The starting design is a nanobody, a single antibody domain, modelled against a DUF4180 domain-containing protein from Anaerolineae.

Target sequence: MSFKVQEAYNNQYIECDATDFIIRNERDILDLVSASSEYGIPNILIYEANFSPEFFDLKTTLAGALFQKFANYHLRGAAVISLGNITSQRFKELILESNKGNLFRFFEDKTAAEKWLAQG

Starting nanobody: EVQLVESGGGVVQPGGSLRLSCVASRIIVSERIMAWYRQTPGNQRDWLATIMRSGNIDYADSVKGRFTVSRDNAKNTVYLQMNSLRPEDTALYYCRDQLSGYWGQGTLVTVSS

The two are predicted to dock like this:
């Protein structure tokens, strides 16, 4: 089961299963859009294990494709990752800029991610 | 939504130079991570360079030393200066805002004798 509806802080969100769903390309991103549409829930929680290594490489365009789809379909996303595992300094800079906005943010703590999703 | 308009493409002989422009609206380029890519028919877009918010610039090995990225914040514009052009540089050139994922429509560069 790739997606599960969860509730925290009076907010419903879609949780990606850490073992059954991997974002490798734009088609996989569209599966997130489809899940949001199916459940009627715009808030999505994604774990580090759900990302292919290519996501964390700015050159591959995959992160931008995710952000573009989330913006186009009015979704909000939170990723729970270990910043210590990110070797690309350039990708860490993208994270800082993304975390200033209201579209998609990166957290090390799941509770912080859930609280942020609930604010939207 | 983000709008990016590339210009400055054209036909040039090998060894020549061109300067491409990417004019942005609805974002401020100095506050964004901007990149240049190029694409030949039937292939994926190849990364060329990224200019970070700090002004730090990374280049692909294939263009390092020949291409230079700069920006003019007063004009909200990112430039790609291309020197020592080769036939293999023939492509459609795109700029991108990495944070939004939006692309421009591209400008064609043809290098031929």
């Amino acid at each position: 089961m790739s997606f599960k509806v969860q509730e925290a802080y009076n907010n419903q969100y879609i949780e990606c299963d850490a073992t059954d769903f991997i974002i490798r390309n734009e088609r996989d991103i569209l599966d997130l859009v489809s899940a949001s549409s199916e459940y009627g829930i715009p808030n999505i929680l994604i774990y580090e294990a759900n990302f292919s290594p290519e996501f964390f490489d700015l050159k591959t365009t995959l992160a931008g494709a995710l952000f573009q789809k989330f913006a186009n379909y009015h979704l909000r996303g939170a990723a729970v990752i270990s910043l210590g595992n990110i070797t690309s300094q350039r990708f860490k800079e993208l994270i800082l800029e993304s975390n200033k906005g209201n579209l998609f943010r990166f957290f090390e703590d799941k509770t912080a991610a859930e609280k942020w999703l609930a604010q939207g | 939504e983000v709008q990016l308009v590339e210009s400055g493409g054209g036909v040039v002989q090998p060894g020549g130079s061109l300067r491409l422009s990417c004019v942005a609206s609805r974002i401020i380029v100095s506050e964004r991570i901007m990149a240049w890519y190029r694409q030949t028919p039937g292939n994926q877009r190849d990364w060329l360079a990224t200019i970070m918010r700090s002004g730090n610039i990374d280049y692909a090995d294939s263009v390092k030393g020949r291409f230079t990225v700069s920006r003019d914040n007063a004009k909200n514009t990112v430039y790609l200066q291309m020197n020592s052009l080769r036939p293999e540089d023939t492509a459609l050139y795109y700029c991108r805002d990495q944070l939004s994922g939006y692309w421009g429509q591209g400008t064609l560069v043809t290098v031929s004798s």

Residues are numbered sequentially along each chain, without an antibody numbering scheme. All structures and outcomes here are computer predictions, and none is a measurement of binding.

The nanobody sits on a mostly helical surface, using its framework as well as its three CDR loops. Framework residues Tyr37, Trp47 and Trp103 meet the target around Leu58, Lys59 and the loop residue Thr61. In CDR1, Ile33 touches target Leu94. In CDR2, Met52 lies against target Arg90 and Glu93, while Arg53 and Asp58 form salt bridges with target Glu97 and Arg90, respectively. CDR3 contributes Arg96 at target Thr61 and Gly64, Leu99 at target Leu94, Glu97 and Ser98, and Tyr102 at target Gln68 and Asn72.

Q: What does Asn56Asp, in CDR2, do to the starting design?

A: The candidate is a better predicted binder. Asn56 only grazes target Arg90, whereas the similarly sized but negative aspartate forms a salt bridge with it, the likely source of the gain. Binder Gln98 also comes to rest on target Leu58, while binder Tyr37 loses its hydrogen bond to that residue's backbone. Asp56 is carried forward.

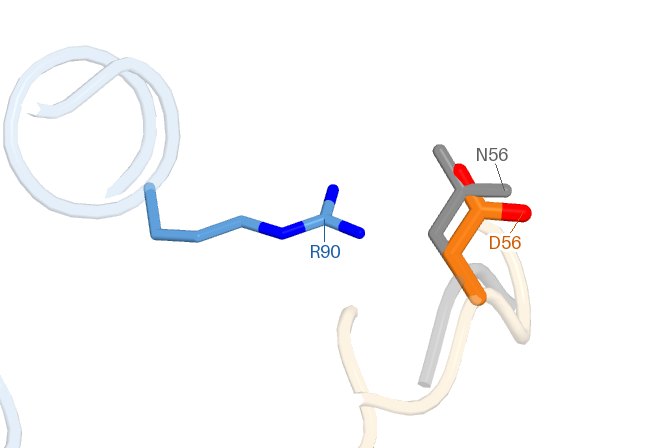
Asn56Asp beside target Arg90, with the old side chain in gray, the new one in orange and target residues in blue. Here and below, any dashes link polar atoms that lie close in one sampled model; the description keeps to bonds found in a majority of the models.

Q: How does Asp58Val, also in CDR2, compare with the best design so far?

A: It underperforms badly in silico. Valine cannot make the salt bridge that binder Asp58 has with target Arg90, and the candidate finds no reliable placement on the target. The acid at 56 is apparently not enough alone, so Asp58 stays.

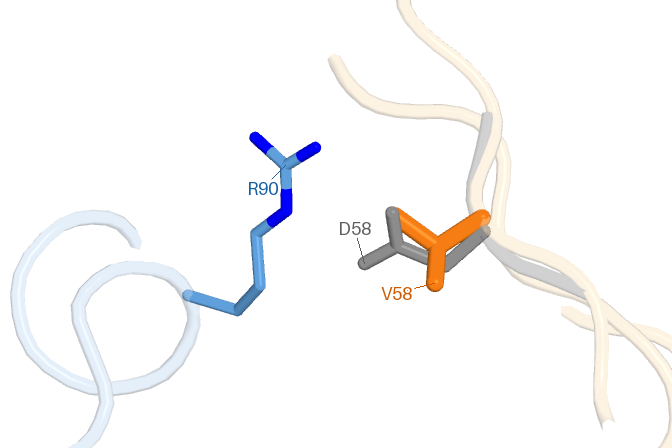
Asp58Val near target Arg90, with the variant laid onto the earlier design's pose.

Q: What follows from Thr50Phe, at the start of CDR2?

A: The modelled interface improves. The small threonine hardly reaches target Leu58, but the phenylalanine ring lies against both Leu58 and Lys59, plausibly filling spare room with nonpolar surface. Binder Ile33 gains contact with target Leu58 and Glu93, and binder Leu99 with target Phe67, although a backbone hydrogen bond between binder Ser100 and target Gln68 disappears. Phe50 joins Asp56 in the best design so far.

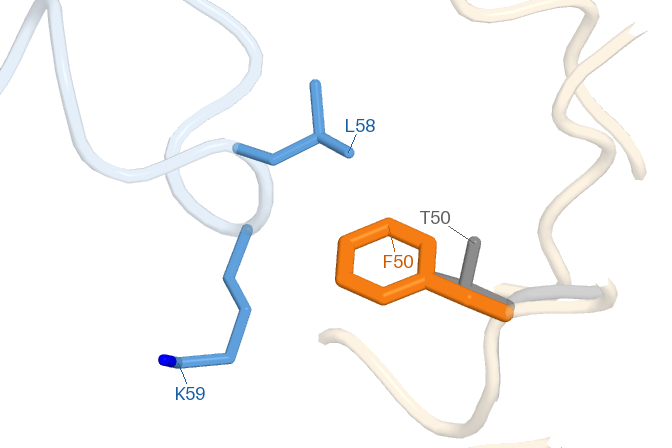
Thr50Phe with target Leu58 and Lys59.

Q: How does the CDR2 mutation Met52Phe fare?

A: It is predicted to be neutral. The ring keeps methionine's contacts with target Arg90 and Glu93 and adds Leu58, while binder Arg96 slips off target Gly64. Either nonpolar side chain seems to serve, and Met52 is retained.

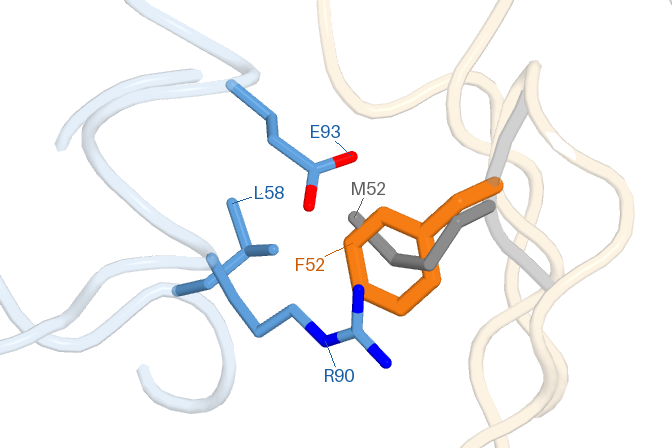
Met52Phe with target Leu58, Arg90 and Glu93.

Q: What is the effect of Arg32Ile, in CDR1?

A: The candidate is a poorer predicted binder. Neither side chain touches the target consistently, so the contacts do not explain the decline. An effect on loop shape or overall charge is possible. Arg32 stays.

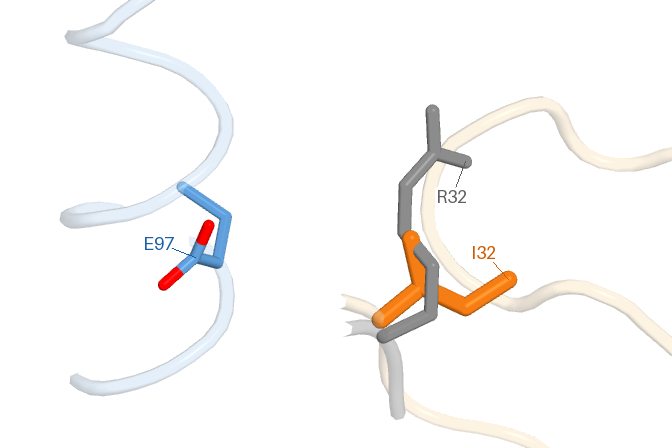
Arg32Ile, shown with target Glu97.

Q: What happens with Gly101His, in CDR3?

A: The modelled interface deteriorates sharply. Glycine just brushes target Gly64 and Gln68; histidine presses on both, reaches Ala65, and contacts and hydrogen-bonds to Glu26. Meanwhile binder Arg96 loses its hydrogen bond to target Thr61 and its contact with Gly64, and binder Tyr102 loses its hydrogen bond to target Asn72. The added bulk may unsettle the loop at a cost the new contacts cannot repay. Gly101 is kept.

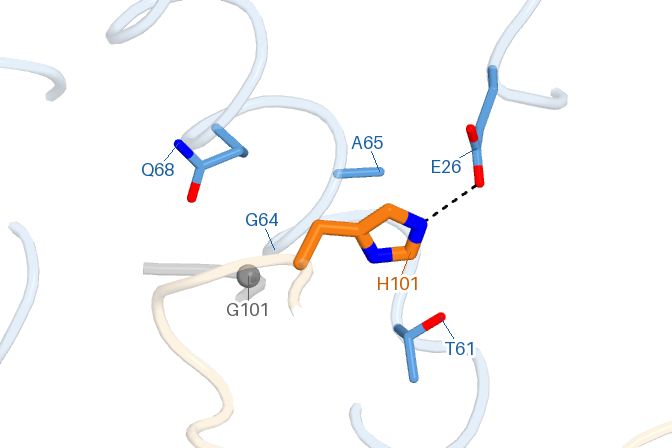
Gly101His with target Glu26, Thr61, Gly64, Ala65 and Gln68.

Q: Where does Leu99Phe, in the same loop, leave the design?

A: It underperforms the best design so far in silico. Phenylalanine touches the same target residues as leucine: Phe67, Leu94, Glu97 and Ser98. The backbone of binder Gly101 gains a hydrogen bond to target Gln68, and binder Arg96 leaves target Gly64. These shifts give no clear explanation, though a flat ring may fit less well than leucine's smaller, branched side chain. The mutation is dropped.

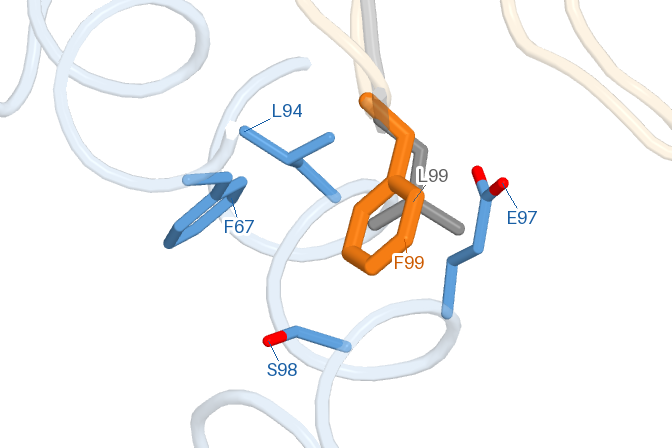
Leu99Phe among target Phe67, Leu94, Glu97 and Ser98.

Q: And what of Leu99Arg?

A: This mutation is predicted to be strongly deleterious. Leucine's seat by target Phe67 and Leu94 gives way to a complex with no dependable pose. Although target Glu97 is close, a long, charged side chain is probably ill suited to this partly hydrophobic patch. Both substitutions suggest that size and nonpolar character matter here, and Leu99 remains.

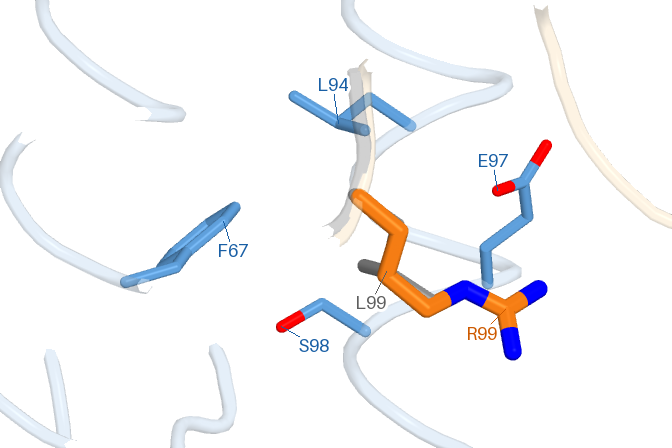
Leu99Arg laid onto the earlier design's pose, with target Phe67, Leu94, Glu97 and Ser98.

Q: How does the design respond to Ile33Glu, in CDR1?

A: It becomes a far poorer predicted binder. Isoleucine nestles against target Leu58, Glu93 and Leu94; glutamate gives up that packing and puts a negative charge near Glu93, where repulsion is likely. Binder Asp56 loses its salt bridge to target Arg90, and binder Gln98 its hydrogen bond to the target Leu58 backbone. Binder Tyr37 switches its hydrogen bond from target Lys59 to Leu58, and binder Phe50 picks up target Arg90. Ile33 is retained.

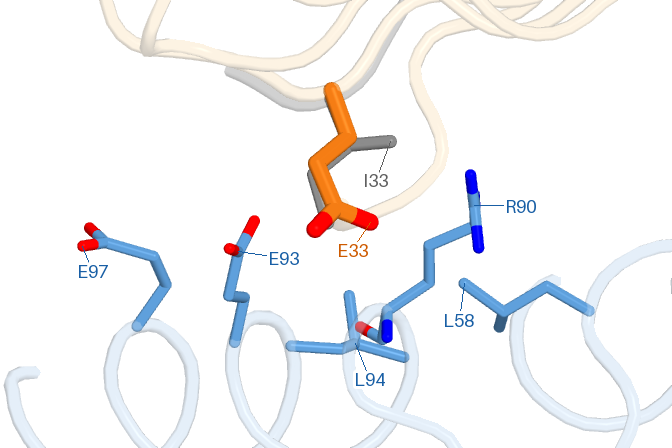
Ile33Glu with target Leu58, Arg90, Glu93, Leu94 and Glu97.

Q: What does Arg96His do in CDR3?

A: It outperforms the best design so far in silico. Arginine hydrogen-bonds to the backbone of target Thr61 and rests on Thr61 and Gly64, while histidine keeps only the packing on Thr61. Binder Gly101 gains a backbone hydrogen bond to target Gln68, and binder Gln98 loses its bond to the target Leu58 backbone. The contacts alone do not account for the gain; a compact, mostly uncharged ring may be easier to accommodate here. His96 is carried forward with Phe50 and Asp56.

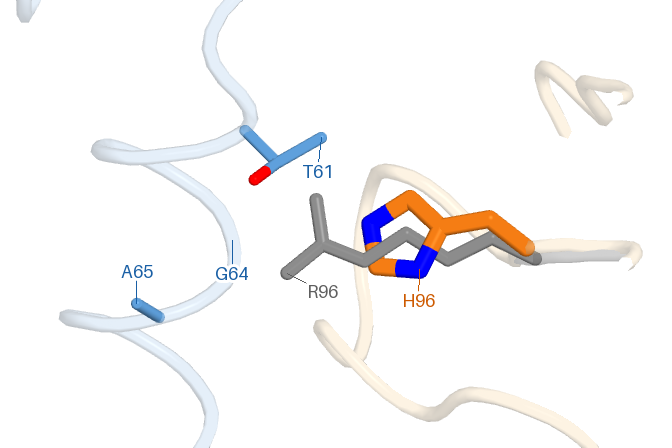
Arg96His with target Thr61, Gly64 and Ala65.

Q: What comes of Arg53Ser, in CDR2?

A: Predicted binding is about the same. Serine scarcely reaches target Glu97, so arginine's packing and salt bridge there are lost, but so is its unfavorable proximity to the positive target Lys100. These effects may cancel, perhaps helped by a new contact between binder Ile33 and target Glu97. Arg53 stays.

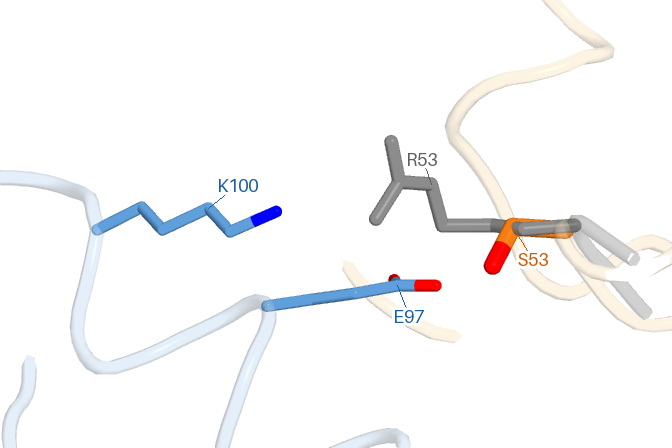
Arg53Ser with target Glu97 and Lys100.

Q: How does Met52Lys, in the same loop, fare?

A: It is predicted to be highly deleterious. The nanobody adopts a different pose, with the lysine against target Asp20 instead of methionine's partners, Arg90 and Glu93. A positive charge beside target Arg90 may disfavor the original arrangement, which accepts the uncharged methionine and phenylalanine. The mutation is discarded.

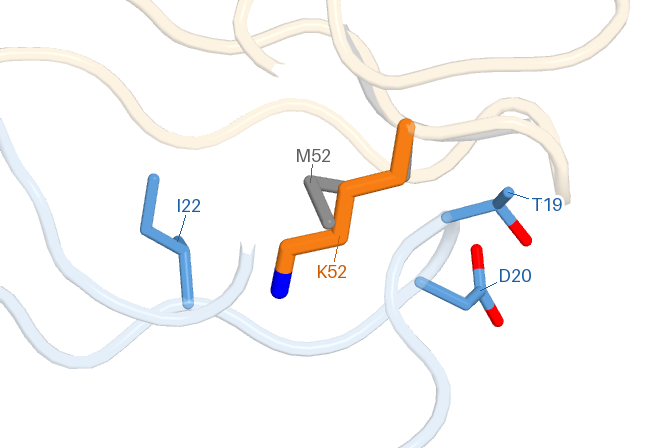
Met52Lys with target Thr19, Asp20 and Ile22, the old binder laid onto the new pose.

Q: What is the result of Ser100Val, in CDR3?

A: The modelled interface deteriorates. Serine and valine both only skim target Gly64, Phe67 and Gln68, but neighboring contacts go: binder His96 with target Thr61, binder Leu99 with target Phe67, and the packing of binder Tyr102 on target Gln68. Valine's branching close to the backbone may distort the loop. Ser100 is kept.

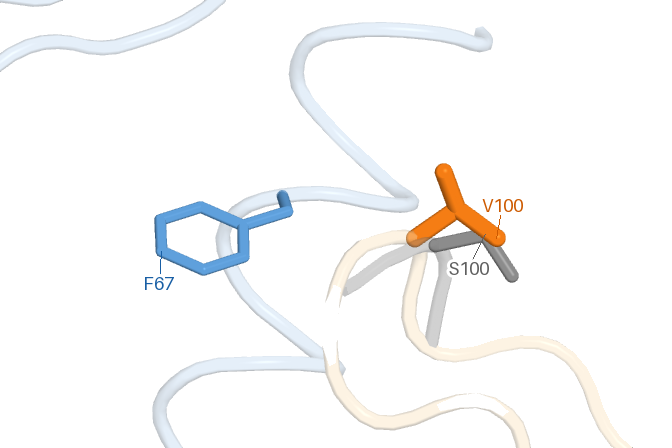
Ser100Val beside target Phe67.

Q: What does Phe50Trp change in CDR2?

A: The candidate performs about equally in silico. Tryptophan preserves the contacts with target Leu58 and Lys59 and extends to Arg90, while binder Arg53 stops packing against target Glu97. Either aromatic side chain seems to fill the space that threonine leaves, and Phe50 remains.

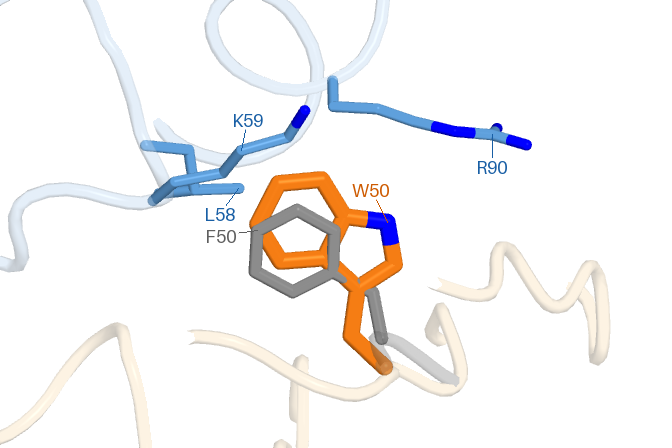
Phe50Trp with target Leu58, Lys59 and Arg90.

Q: How does Asp56Glu, in CDR2, compare?

A: It is predicted to be neutral. The longer glutamate also forms a salt bridge with target Arg90. Together with the gain over asparagine, this suggests that charge matters more than exact length. Asp56 stays.

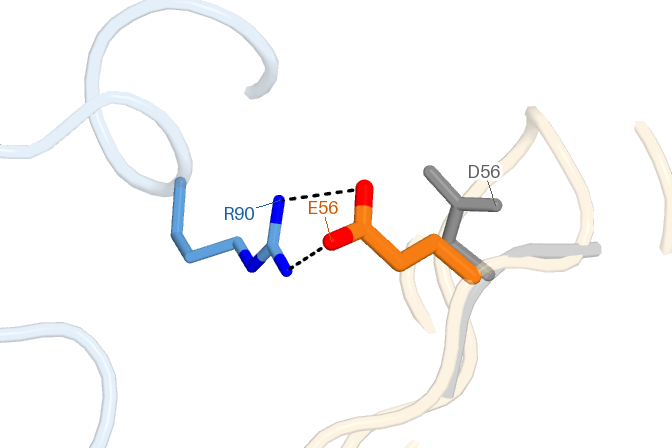
Asp56Glu beside target Arg90.

Q: What happens with Ile33Val, in CDR1?

A: The candidate is a poorer predicted binder. One carbon shorter, valine only grazes target Leu58 and lacks isoleucine's packing on Glu93 and Leu94. With the larger decline for glutamate, this implies that the position needs both nonpolar character and reach. Ile33 is kept.

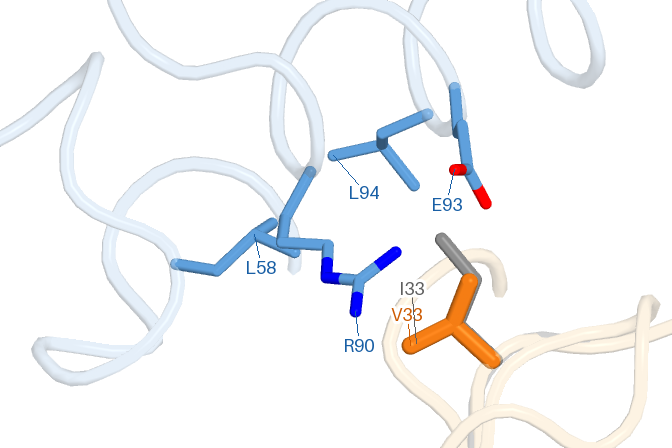
Ile33Val with target Leu58, Arg90, Glu93 and Leu94.

Q: What is the effect of Met52Ile, in CDR2?

A: The modelled interface is about as good as before. Isoleucine holds on to target Arg90 but not Glu93. Binder Asp56 loses its salt bridge, and binder Arg53 and Gln98 stop packing on target Glu97 and Leu58, respectively. Why these losses cost so little is unclear, but the position again tolerates a nonpolar side chain. Met52 stays.

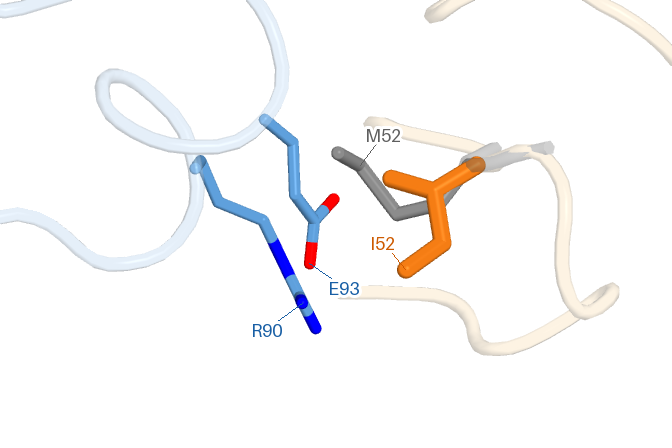
Met52Ile with target Arg90 and Glu93.

The best design overall carries Thr50Phe, Asn56Asp and Arg96His. It is a far better predicted binder than the start, and its interface is modelled with confidence.

Final nanobody: EVQLVESGGGVVQPGGSLRLSCVASRIIVSERIMAWYRQTPGNQRDWLAFIMRSGDIDYADSVKGRFTVSRDNAKNTVYLQMNSLRPEDTALYYCHDQLSGYWGQGTLVTVSS

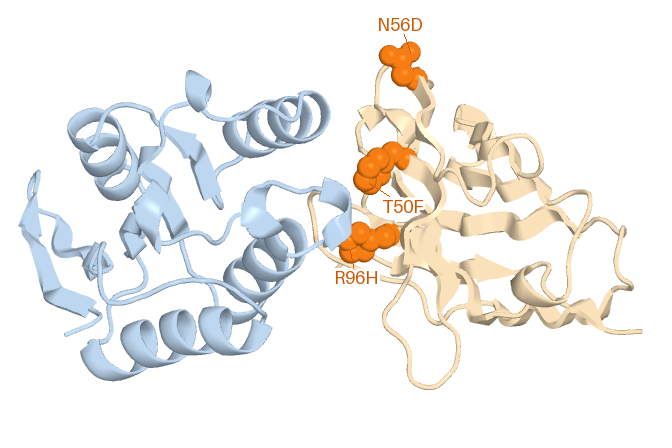
The final complex, with the target in pale blue, the binder in pale orange and the side chains that differ from the start as orange spheres.

Against this target, the predictions favor well-fitted nonpolar packing with negative charge beside target Arg90. On the binder, that means aspartate at 58 and either acid at 56, an aromatic ring at 50 over target Leu58 and Lys59, isoleucine at 33 between target Leu58 and Leu94, and leucine at 99 against target Phe67 and Leu94. Binder position 52 accepts methionine, phenylalanine or isoleucine, and the salt bridge from 53 appears dispensable.

In CDR3, the predictions favor histidine over arginine at 96, beside target Thr61, and the small Ser100 and Gly101 near target Gln68. Binder Tyr37, Trp47, Tyr102 and Trp103 also support the modelled interface, though none is mutated here. The changes to avoid are charge at binder positions 33, 52 or 99, a shorter side chain at 33, extra bulk at 99 through 101, loss of the acid at 58, and isoleucine in place of Arg32.